Fitting a minibinder to a Novosphingobium toxin

A protein surface that mixes charged and nonpolar side chains poses a chemical problem: a binder must cover the greasy patches without stripping water from charges it cannot pair. The target here, a toxin from Novosphingobium, presents such a surface across its helices and an adjoining strand. All structures and binding outcomes described here come from computation, and none has been measured.

The target sequence is: MRAKCCGKSPKSAAPGVPRIVLSRAARRDLVEIFEYGEAEFGAAAADAYSDAIEERFDRLVDHPLIGEAKDSWGEGVRQLPCNRHRIIYRVLGDTVRIIRILHHSRDVQKYLKT

The starting binder, 65 residues long, is: SEERWFRARFERQLERDPELRRRYEAFRRENGGSYEQQKEFVRQMLAEGLLKPFALLPYLGPESE

Predicted structure:
């Protein structure tokens, strides 16, 4: 009899050990995105936008390399779109480090030069 | 502000998850409902696997204050 599970994806995080880490700048980006959305479109819209960003984080936990490689922005840098923003990140071992979350109109290299 | 963001998102989590809400109400009776206690509750729920690893994570990860 076949075993009940054939999956070989041990990517689920252990309790209390998150696989996503946000830089200080990315954390500020999230707050600013929410506050702008709340001011311009109301709390419900701002919440929905934040939900979409969190959904992308969920995808990155399961598929860290799904974002487009952008080595011209920096070694190992990738981007994943989310509505009008780009999630700029790197994969460091088993951890996804979110570097910035920038509006798609921004020049990413300018914001990462430092 | 970061606290306002957290409170809005935390309220949403409680609205979506009646079991989480019941646990928070018990926690609140024992510990109070300050912002610091809400963050502590979230840390405990993340450690127990009762919240998704990235829910509210931006305030509770390695770069949180």
């Amino acid at each position: 009899m076949r075993a009940k599970c054939c999956g070989k994806s041990p990517k689920s995080a252990a309790p209390g050990v998150p696989r996503i880490v946000l830089s200080r700048a990315a954390r500020r980006d999230l707050v600013e995105i929410f506050e702008y959305g709340e001011a311009e479109f109301g709390a419900a819209a701002a919440d929905a936008y934040s939900d979409a960003i969190e959904e992308r984080f969920d995808r990155l936990v399961d598929h860290p390399l799904i974002g487009e490689a952008k080595d011209s922005w920096g070694e190992g840098v990738r981007q994943l779109p989310c509505n009008r923003h780009r999630i700029i990140y790197r994969v460091l071992g088993d951890t996804v480090r979110i570097i910035r979350i920038l509006h798609h109109s921004r020049d990413v290299q300018k914001y990462l030069k430092t | 502000s970061e606290e306002r963001w957290f409170r809005a998102r935390f309220e949403r989590q409680l609205e979506r998850d009646p079991e989480l809400r019941r646990r928070y109400e018990a926690f609140r009776r024992e510990n109070g409902g300050s912002y610091e206690q809400q963050k502590e509750f979230v840390r405990q729920m993340l450690a127990e696997g009762l919240l998704k690893p990235f829910a509210l994570l931006p305030y509770l990860g390695p770069e949180s204050e």

Each variant is made from the current lead, the best design up to that point, and compared with it. Changes carry forward only when a variant takes the lead.

The first variant combines Arg9→His and Ser64→Tyr. In the binder's first helix, Arg9 forms salt bridges with target Asp47, Asp51 and Glu54, hydrogen-bonds to the Asp47 backbone and rests against Ser50; binder Ser64, in the C-terminal loop, has no steady partner. With both changes present, the binder's hold is predicted to loosen. No reliable pose emerges. A short, mostly neutral histidine probably cannot replace arginine among carboxylates, although the two changes are not separated.

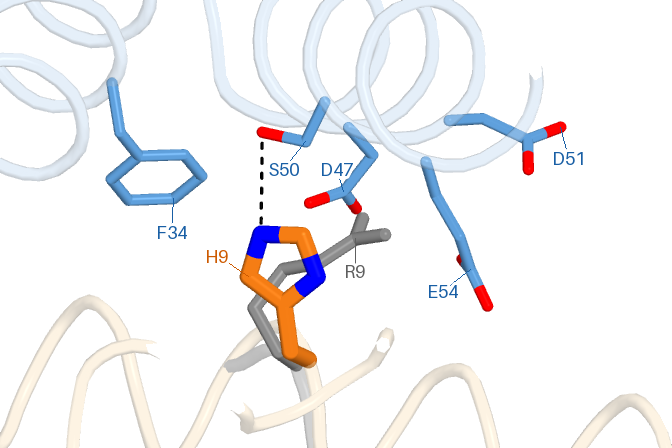
Arg9→His is shown with the old side chain gray, the new one orange, and target Phe34, Asp47, Ser50, Asp51 and Glu54 blue. The close-ups each come from a single predicted structure, whose polar contacts are dashed; the text goes by what most predictions agree on, which may be fewer bonds.

Trp5→Val alters a first-helix residue that lies against target Val31 and Phe34. Once it is made, the binder is predicted to bind far more tightly, and this variant becomes the current lead. Val5 meets target Phe34 and Glu35, and the pose shifts. Binder Glu2 reaches target Val31, Arg12 reaches target Ala44 and Lys52 pairs with target Glu55, while Arg9 gives up its hydrogen bond to the target backbone. The bulky indole may have kept the helix from settling.

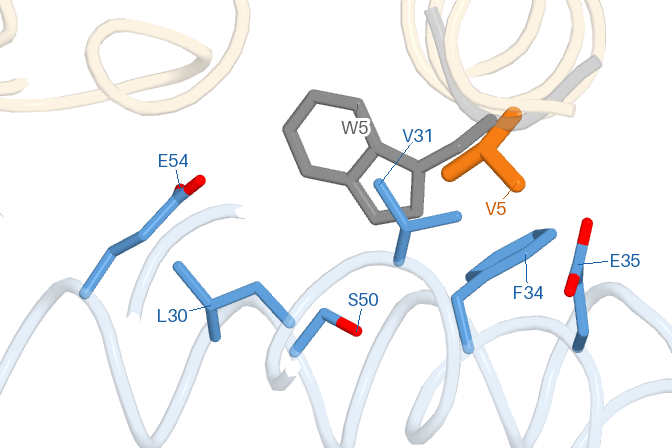
Trp5→Val is shown with target Leu30, Val31, Phe34, Glu35, Ser50 and Glu54.

Glu63→Phe replaces a loop residue that only grazes target Arg19. The computed verdict is roughly neutral, and the lead stays. Phe63 rests on target Val21, but a contact so near the chain's end may cost as much in flexibility as it returns.

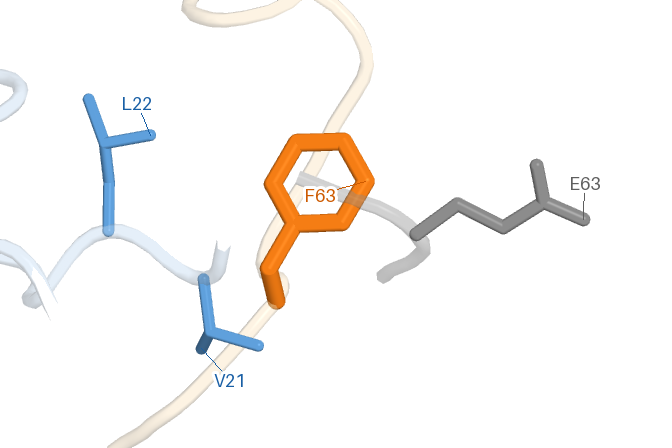
Glu63→Phe is shown with target Val21 and Leu22.

Ser1→Lys and Pro58→Asp come together. Binder Ser1 makes a backbone hydrogen bond with target Glu35, and Pro58, in the loop, sits against target Leu22, Leu30 and Glu54. If both go ahead, the current lead is expected to remain much the better binder. Lys1 only skims the target, Asp58 has no steady contact, and in the shifted pose binder Phe54 leaves target Ile20 and Phe57. New polar contacts elsewhere do not compensate. A carboxylate plausibly suits this partly nonpolar patch poorly, though Lys1 may share the blame.

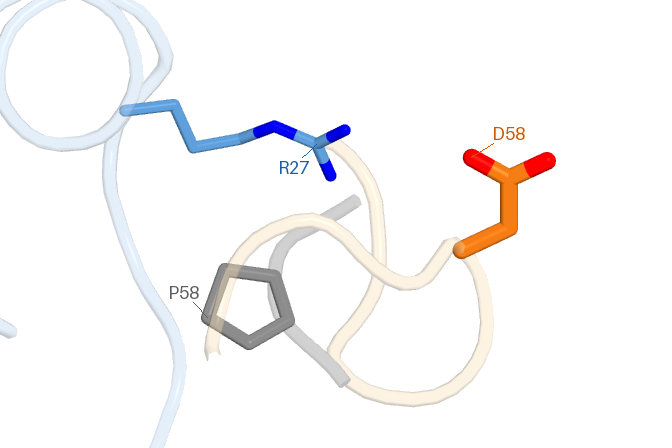
Pro58→Asp is shown with target Arg27.

Leu60→Glu changes a loop residue in faint contact with target Arg27. With glutamate there, the modelled hold loosens. Glu60 merely brushes the target strand and Arg27, and the pose moves, costing the binder its Lys52 salt bridge, the Leu56 backbone hydrogen bond to target Glu54 and the Pro58 contact with target Leu30. Leucine may therefore help shape the loop.

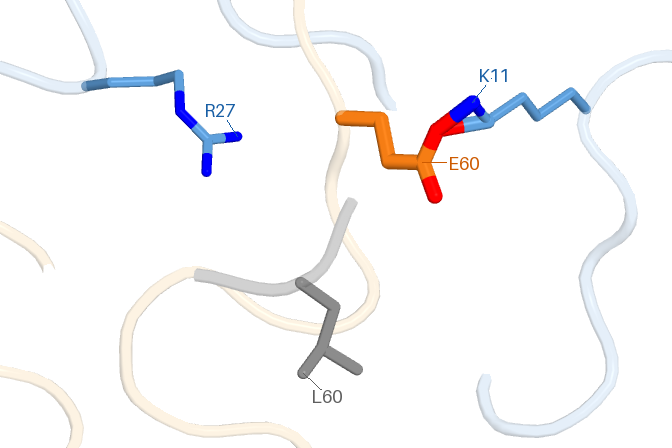
Leu60→Glu is shown with target Lys11 and Arg27.

Val5→Ala trims the helix residue touching target Phe34 and Glu35. Once trimmed, the binder is predicted to bind far more loosely. Ala5 keeps only Phe34, and the binder's Lys52 salt bridge disappears. Taken with tryptophan, this suggests a preference for intermediate size, with alanine filling too little space and the indole too much.

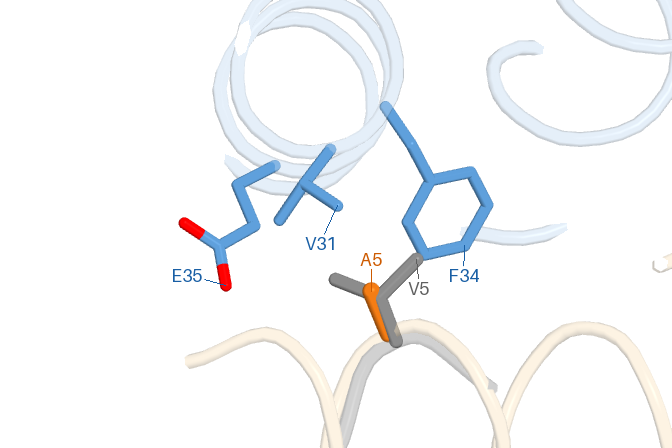
Val5→Ala is shown with target Val31, Phe34 and Glu35.

Glu65→Gln neutralizes the side chain of the binder's terminal residue, which lightly touches target Val21 and Leu22. The computed verdict is a gain, and the variant becomes the current lead. Gln65 makes a backbone hydrogen bond with target Arg24. Removing a charge beside the terminal carboxylate may let the tail lie more favorably.

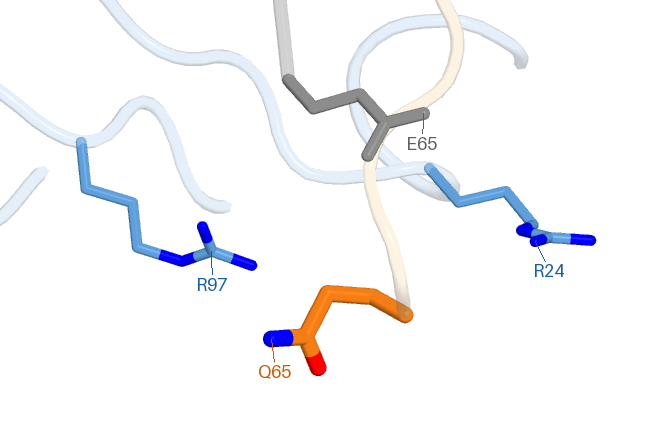
Glu65→Gln is shown with target Arg24 and Arg97.

Arg12→Lys exchanges one cation for another where the first helix meets target Ala44 and Asp47. If it goes ahead, the current lead is predicted to stay the better binder. Lys12 retains only Asp47. Binder Tyr59 gains target Val31, but binder Lys52, Pro53 and Leu56 each lose a contact. Arginine's reach and flat guanidinium group seem to matter beyond charge alone.

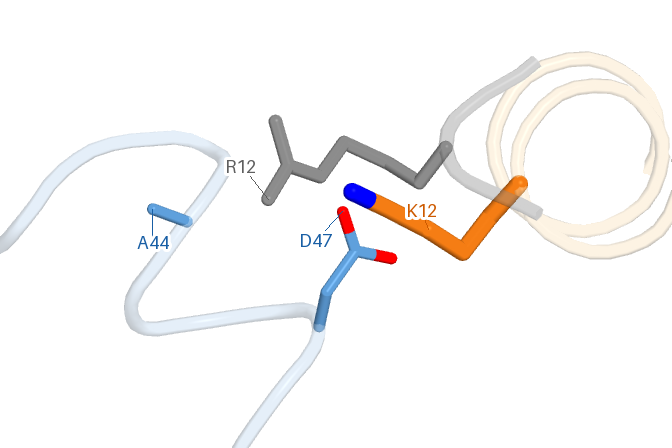
Arg12→Lys is shown with target Ala44 and Asp47.

Pro62→Trp enlarges a loop residue that just reaches target Arg27. With tryptophan present, the hold is expected to weaken. Trp62 nevertheless lies against target Ile20, Val21 and Leu22, so the contacts do not explain the result. Perhaps proline's restraint on the backbone is worth more than the added surface.

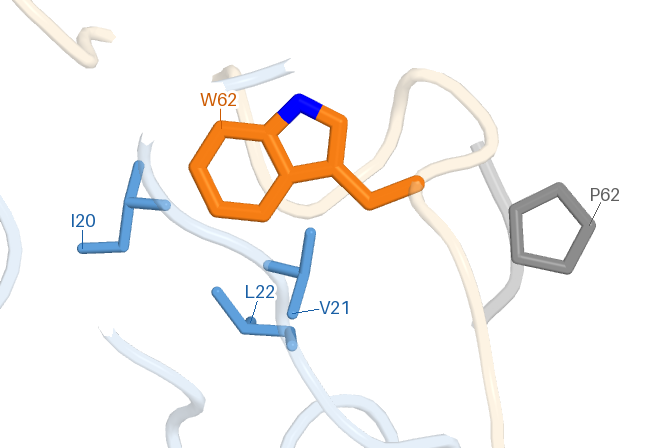
Pro62→Trp is shown with target Ile20, Val21 and Leu22.

Ala55→Glu is paired with Glu63→Phe in the loop. Binder Ala55 grazes target Glu54, while Glu63 in this lead rests on target Leu22 and Ser23. Once both are made, predicted binding is far looser. Binder Glu55 still only grazes target Glu54, Phe63 moves to target Val21, and the shifted pose loses contacts from binder Lys52, Pro53 and Leu56. Phe63 alone is neutral in an earlier lead, but the tail sits differently there, so the loss cannot be assigned to either change.

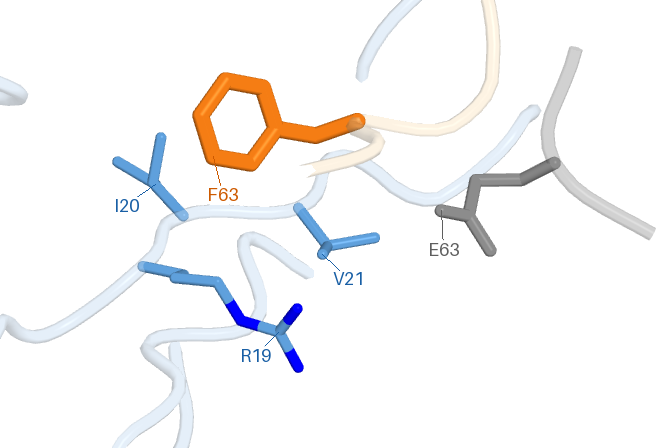
Glu63→Phe is shown with target Arg19, Ile20 and Val21.

Tyr59→Phe and Gly61→Arg also alter the loop. Binder Tyr59 lightly touches target Leu30, Val31 and Glu54, and Gly61 makes a backbone hydrogen bond with target Arg27. The modelled verdict is a loss. That bond disappears, and both new residues make only glancing contacts. Glycine may allow a backbone shape that arginine resists, though the missing tyrosine hydroxyl could also matter.

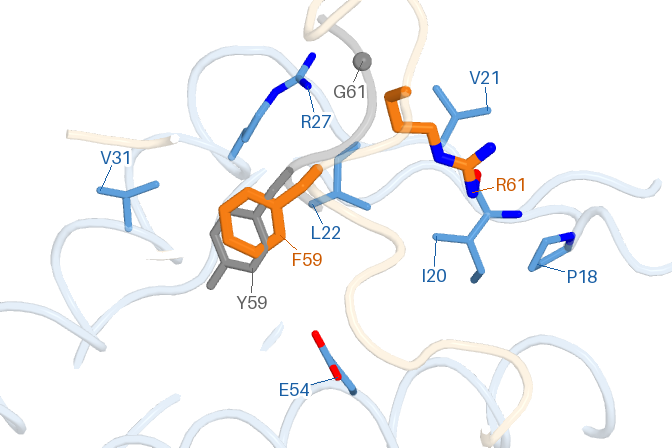
Gly61→Arg and Tyr59→Phe are shown with target Pro18, Ile20, Val21, Leu22, Arg27, Val31 and Glu54.

Leu56→Val shortens the loop residue that makes a backbone hydrogen bond with target Glu54. If it goes ahead, the current lead is expected to be the better binder by a wide margin. Val56 has no lasting contact, and nearby binder Lys52, Pro53 and Phe54 each lose a partner. Valine branches next to the backbone and may distort this stretch, which would explain how a side-chain change breaks a main-chain interaction.

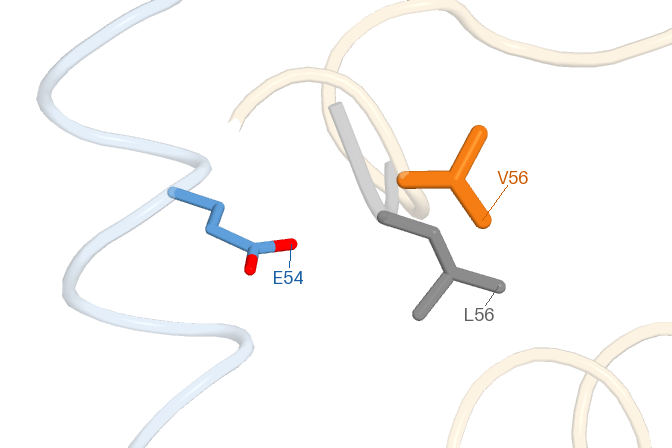
Leu56→Val is shown with target Glu54.

Arg9→His and Arg12→Met replace two first-helix arginines. Arg9 pairs with target Asp47, Asp51 and Glu54 and touches Phe34 and Ser50; Arg12 lies against target Ala44 and Asp47. With both changes present, the predicted hold loosens greatly, and the binder cannot be placed with confidence. Loss of positive charge opposite the acidic cluster is the likely cause, consistent with the earlier His9 variant.

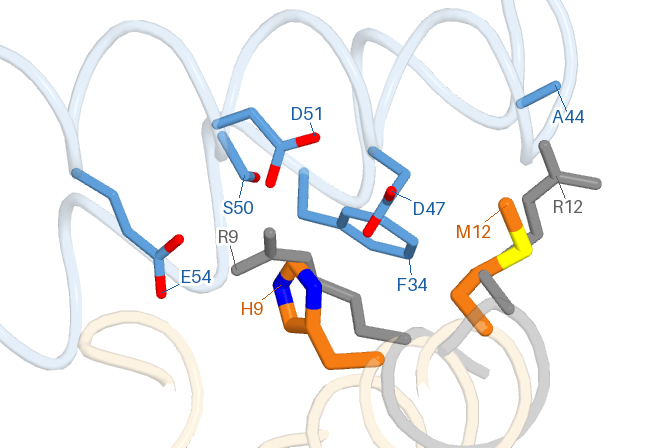
Arg9→His and Arg12→Met are shown with target Phe34, Ala44, Asp47, Ser50, Asp51 and Glu54.

Leu46→Ala is combined with Ala55→Glu. Leu46, in the binder's third helix, has no steady target contact, and Ala55 grazes target Glu54. Once both are made, the binder is predicted to bind more tightly, and both pass into the current lead. Ala46 makes no steady contact either, and binder Glu55 sits near the like charge of target Glu54. The pose shifts, however: binder Arg12 pairs with target Asp51, Arg16 with target Glu54, and Lys52 meets target Asp58, while binder Ser1, Glu2 and Arg9 each lose a contact. The new pairings may outweigh the repulsion, but neither change can be credited alone, especially given the earlier loss with Ala55→Glu.

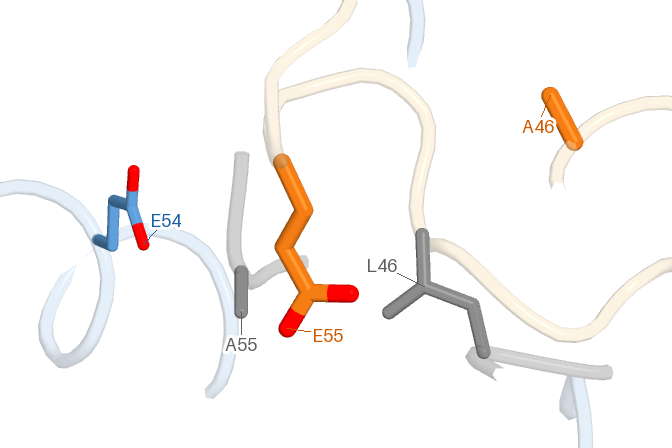
Ala55→Glu and Leu46→Ala are shown with target Glu54.

Phe54→Thr and Glu55→Pro change neighbors in the binder's loop. Phe54 nestles among target Ile20, Leu22, Glu54 and Phe57, and binder Glu55 lies near target Glu54. The computed verdict is a large loss. Pro55 rests on target Glu54, but Thr54 scarcely reaches target Asp58. The pose shifts, engaging binder Ser1 and Glu2 while undoing the new Arg12 and Arg16 salt bridges. Any relief of repulsion seems outweighed by losing the aromatic ring, stiffening the loop, or both.

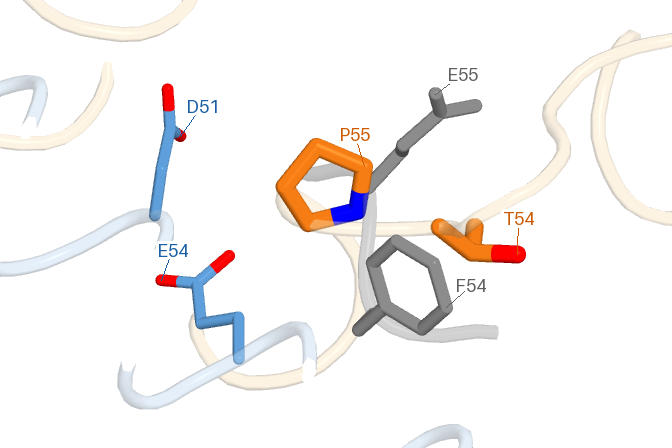
Phe54→Thr and Glu55→Pro are shown with target Asp51 and Glu54.

Phe54→Thr next accompanies Pro58→Ser. Binder Phe54 occupies the same largely nonpolar patch, and Pro58 now lies against target Arg27 and Leu30. If these go ahead, the current lead is predicted to remain the stronger binder. In a shifted pose, Thr54 touches target Ile20 and Phe57 and hydrogen-bonds to Asp58, while Ser58 meets target Leu22. Small polar side chains probably cover this surface less well than the two rings, although their separate effects are unknown.

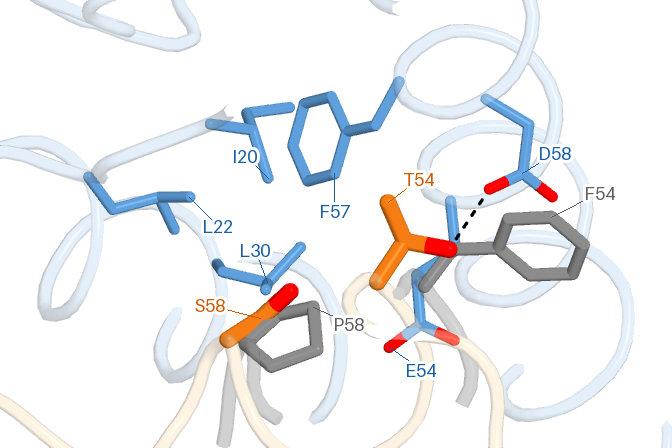
Phe54→Thr and Pro58→Ser are shown with target Ile20, Leu22, Leu30, Glu54, Phe57 and Asp58.

Gln13→Glu and Glu63→Gln move a negative charge from the binder's tail to its first helix. Gln13 brushes target Glu54, and Glu63 has no steady partner in this lead. With both present, the modelled hold loosens sharply, and no dependable pose is found. Net charge is unchanged, so placement seems to matter: Glu13 would plausibly repel the target's acidic cluster, though it is not tested alone.

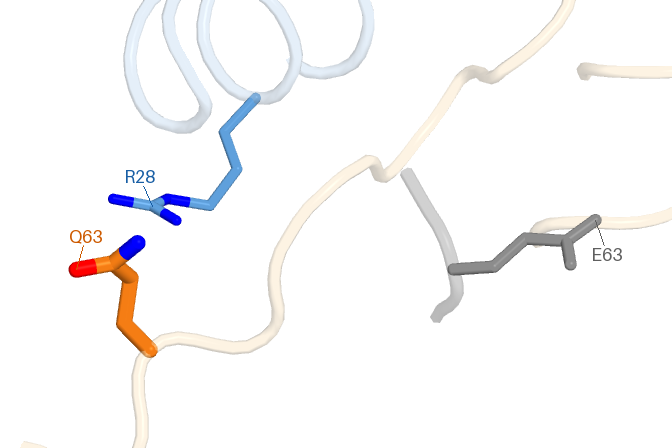
Glu63→Gln is shown with target Arg28.

Arg12→Pro and Tyr59→Glu alter helix and loop together. Binder Arg12 touches target Asp47 and pairs with Asp51, while Tyr59 rests on target Val31. Once both are made, the binder is expected to bind far more weakly. The pose is too uncertain to read contacts from. Proline probably disrupts the helix as well as removing a charge, and glutamate is a poor partner for valine; either could contribute.

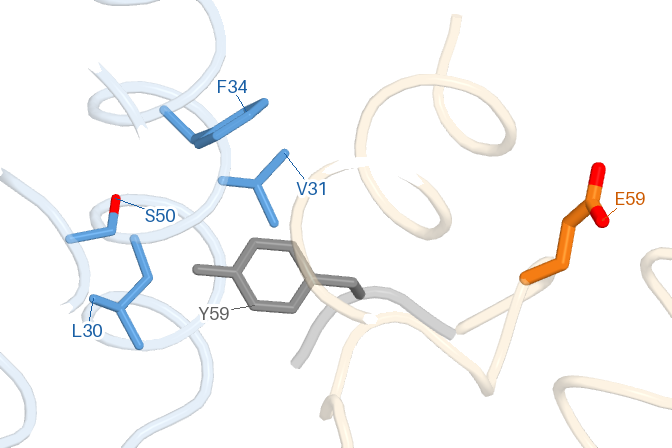
Tyr59→Glu is shown with target Leu30, Val31, Phe34 and Ser50.

The best design overall carries Trp5→Val, Leu46→Ala, Ala55→Glu and Glu65→Gln. It is predicted to bind far better than the start, and its interface is modelled with confidence.

Its sequence is: SEERVFRARFERQLERDPELRRRYEAFRRENGGSYEQQKEFVRQMAAEGLLKPFELLPYLGPESQ

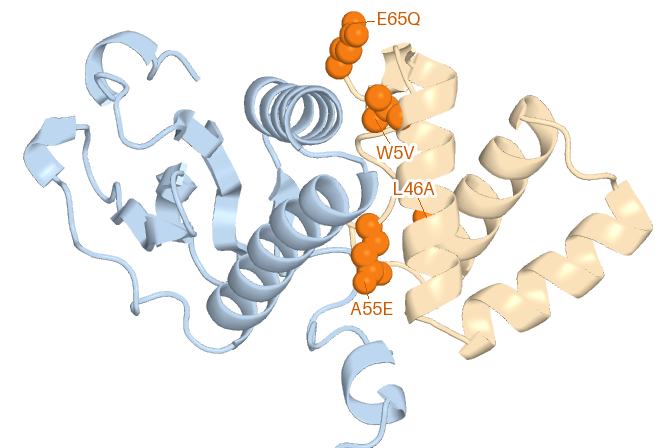
The final complex is shown with the target pale blue, the binder pale orange and the side chains that differ from the start as orange spheres.

Against this target, the predictions favor a helix that presents arginines at binder positions 9, 12 and 16 to the acidic cluster of target Asp47, Asp51 and Glu54, with binder Arg4 pairing with target Glu38. Beside target Phe34 they favor compact nonpolar residues, Val5 and Ala8, with valine preferred to both tryptophan and alanine at position 5.

In the binder's loop, the favored design covers nonpolar surface with rings: Pro53 on target Ile20, Phe54 on target Ile20, Leu22 and Phe57, Pro58 on target Arg27 and Leu30, and Tyr59 on target Val31. Binder Lys52 supplies a cation for target Asp58. The predictions also favor keeping binder Leu56, Leu60 and Pro62, probably for loop shape, and prefer glutamine to glutamate at position 65. Binder Ala46 and Glu55 are supported only as a pair.

They disfavor valine at binder position 56, lysine at 12 and tryptophan at 62. On the less direct evidence of paired changes, they also argue against removing Arg9, putting proline or a new acid in the helix opposite the target's carboxylates, and trading the loop's rings for polar side chains.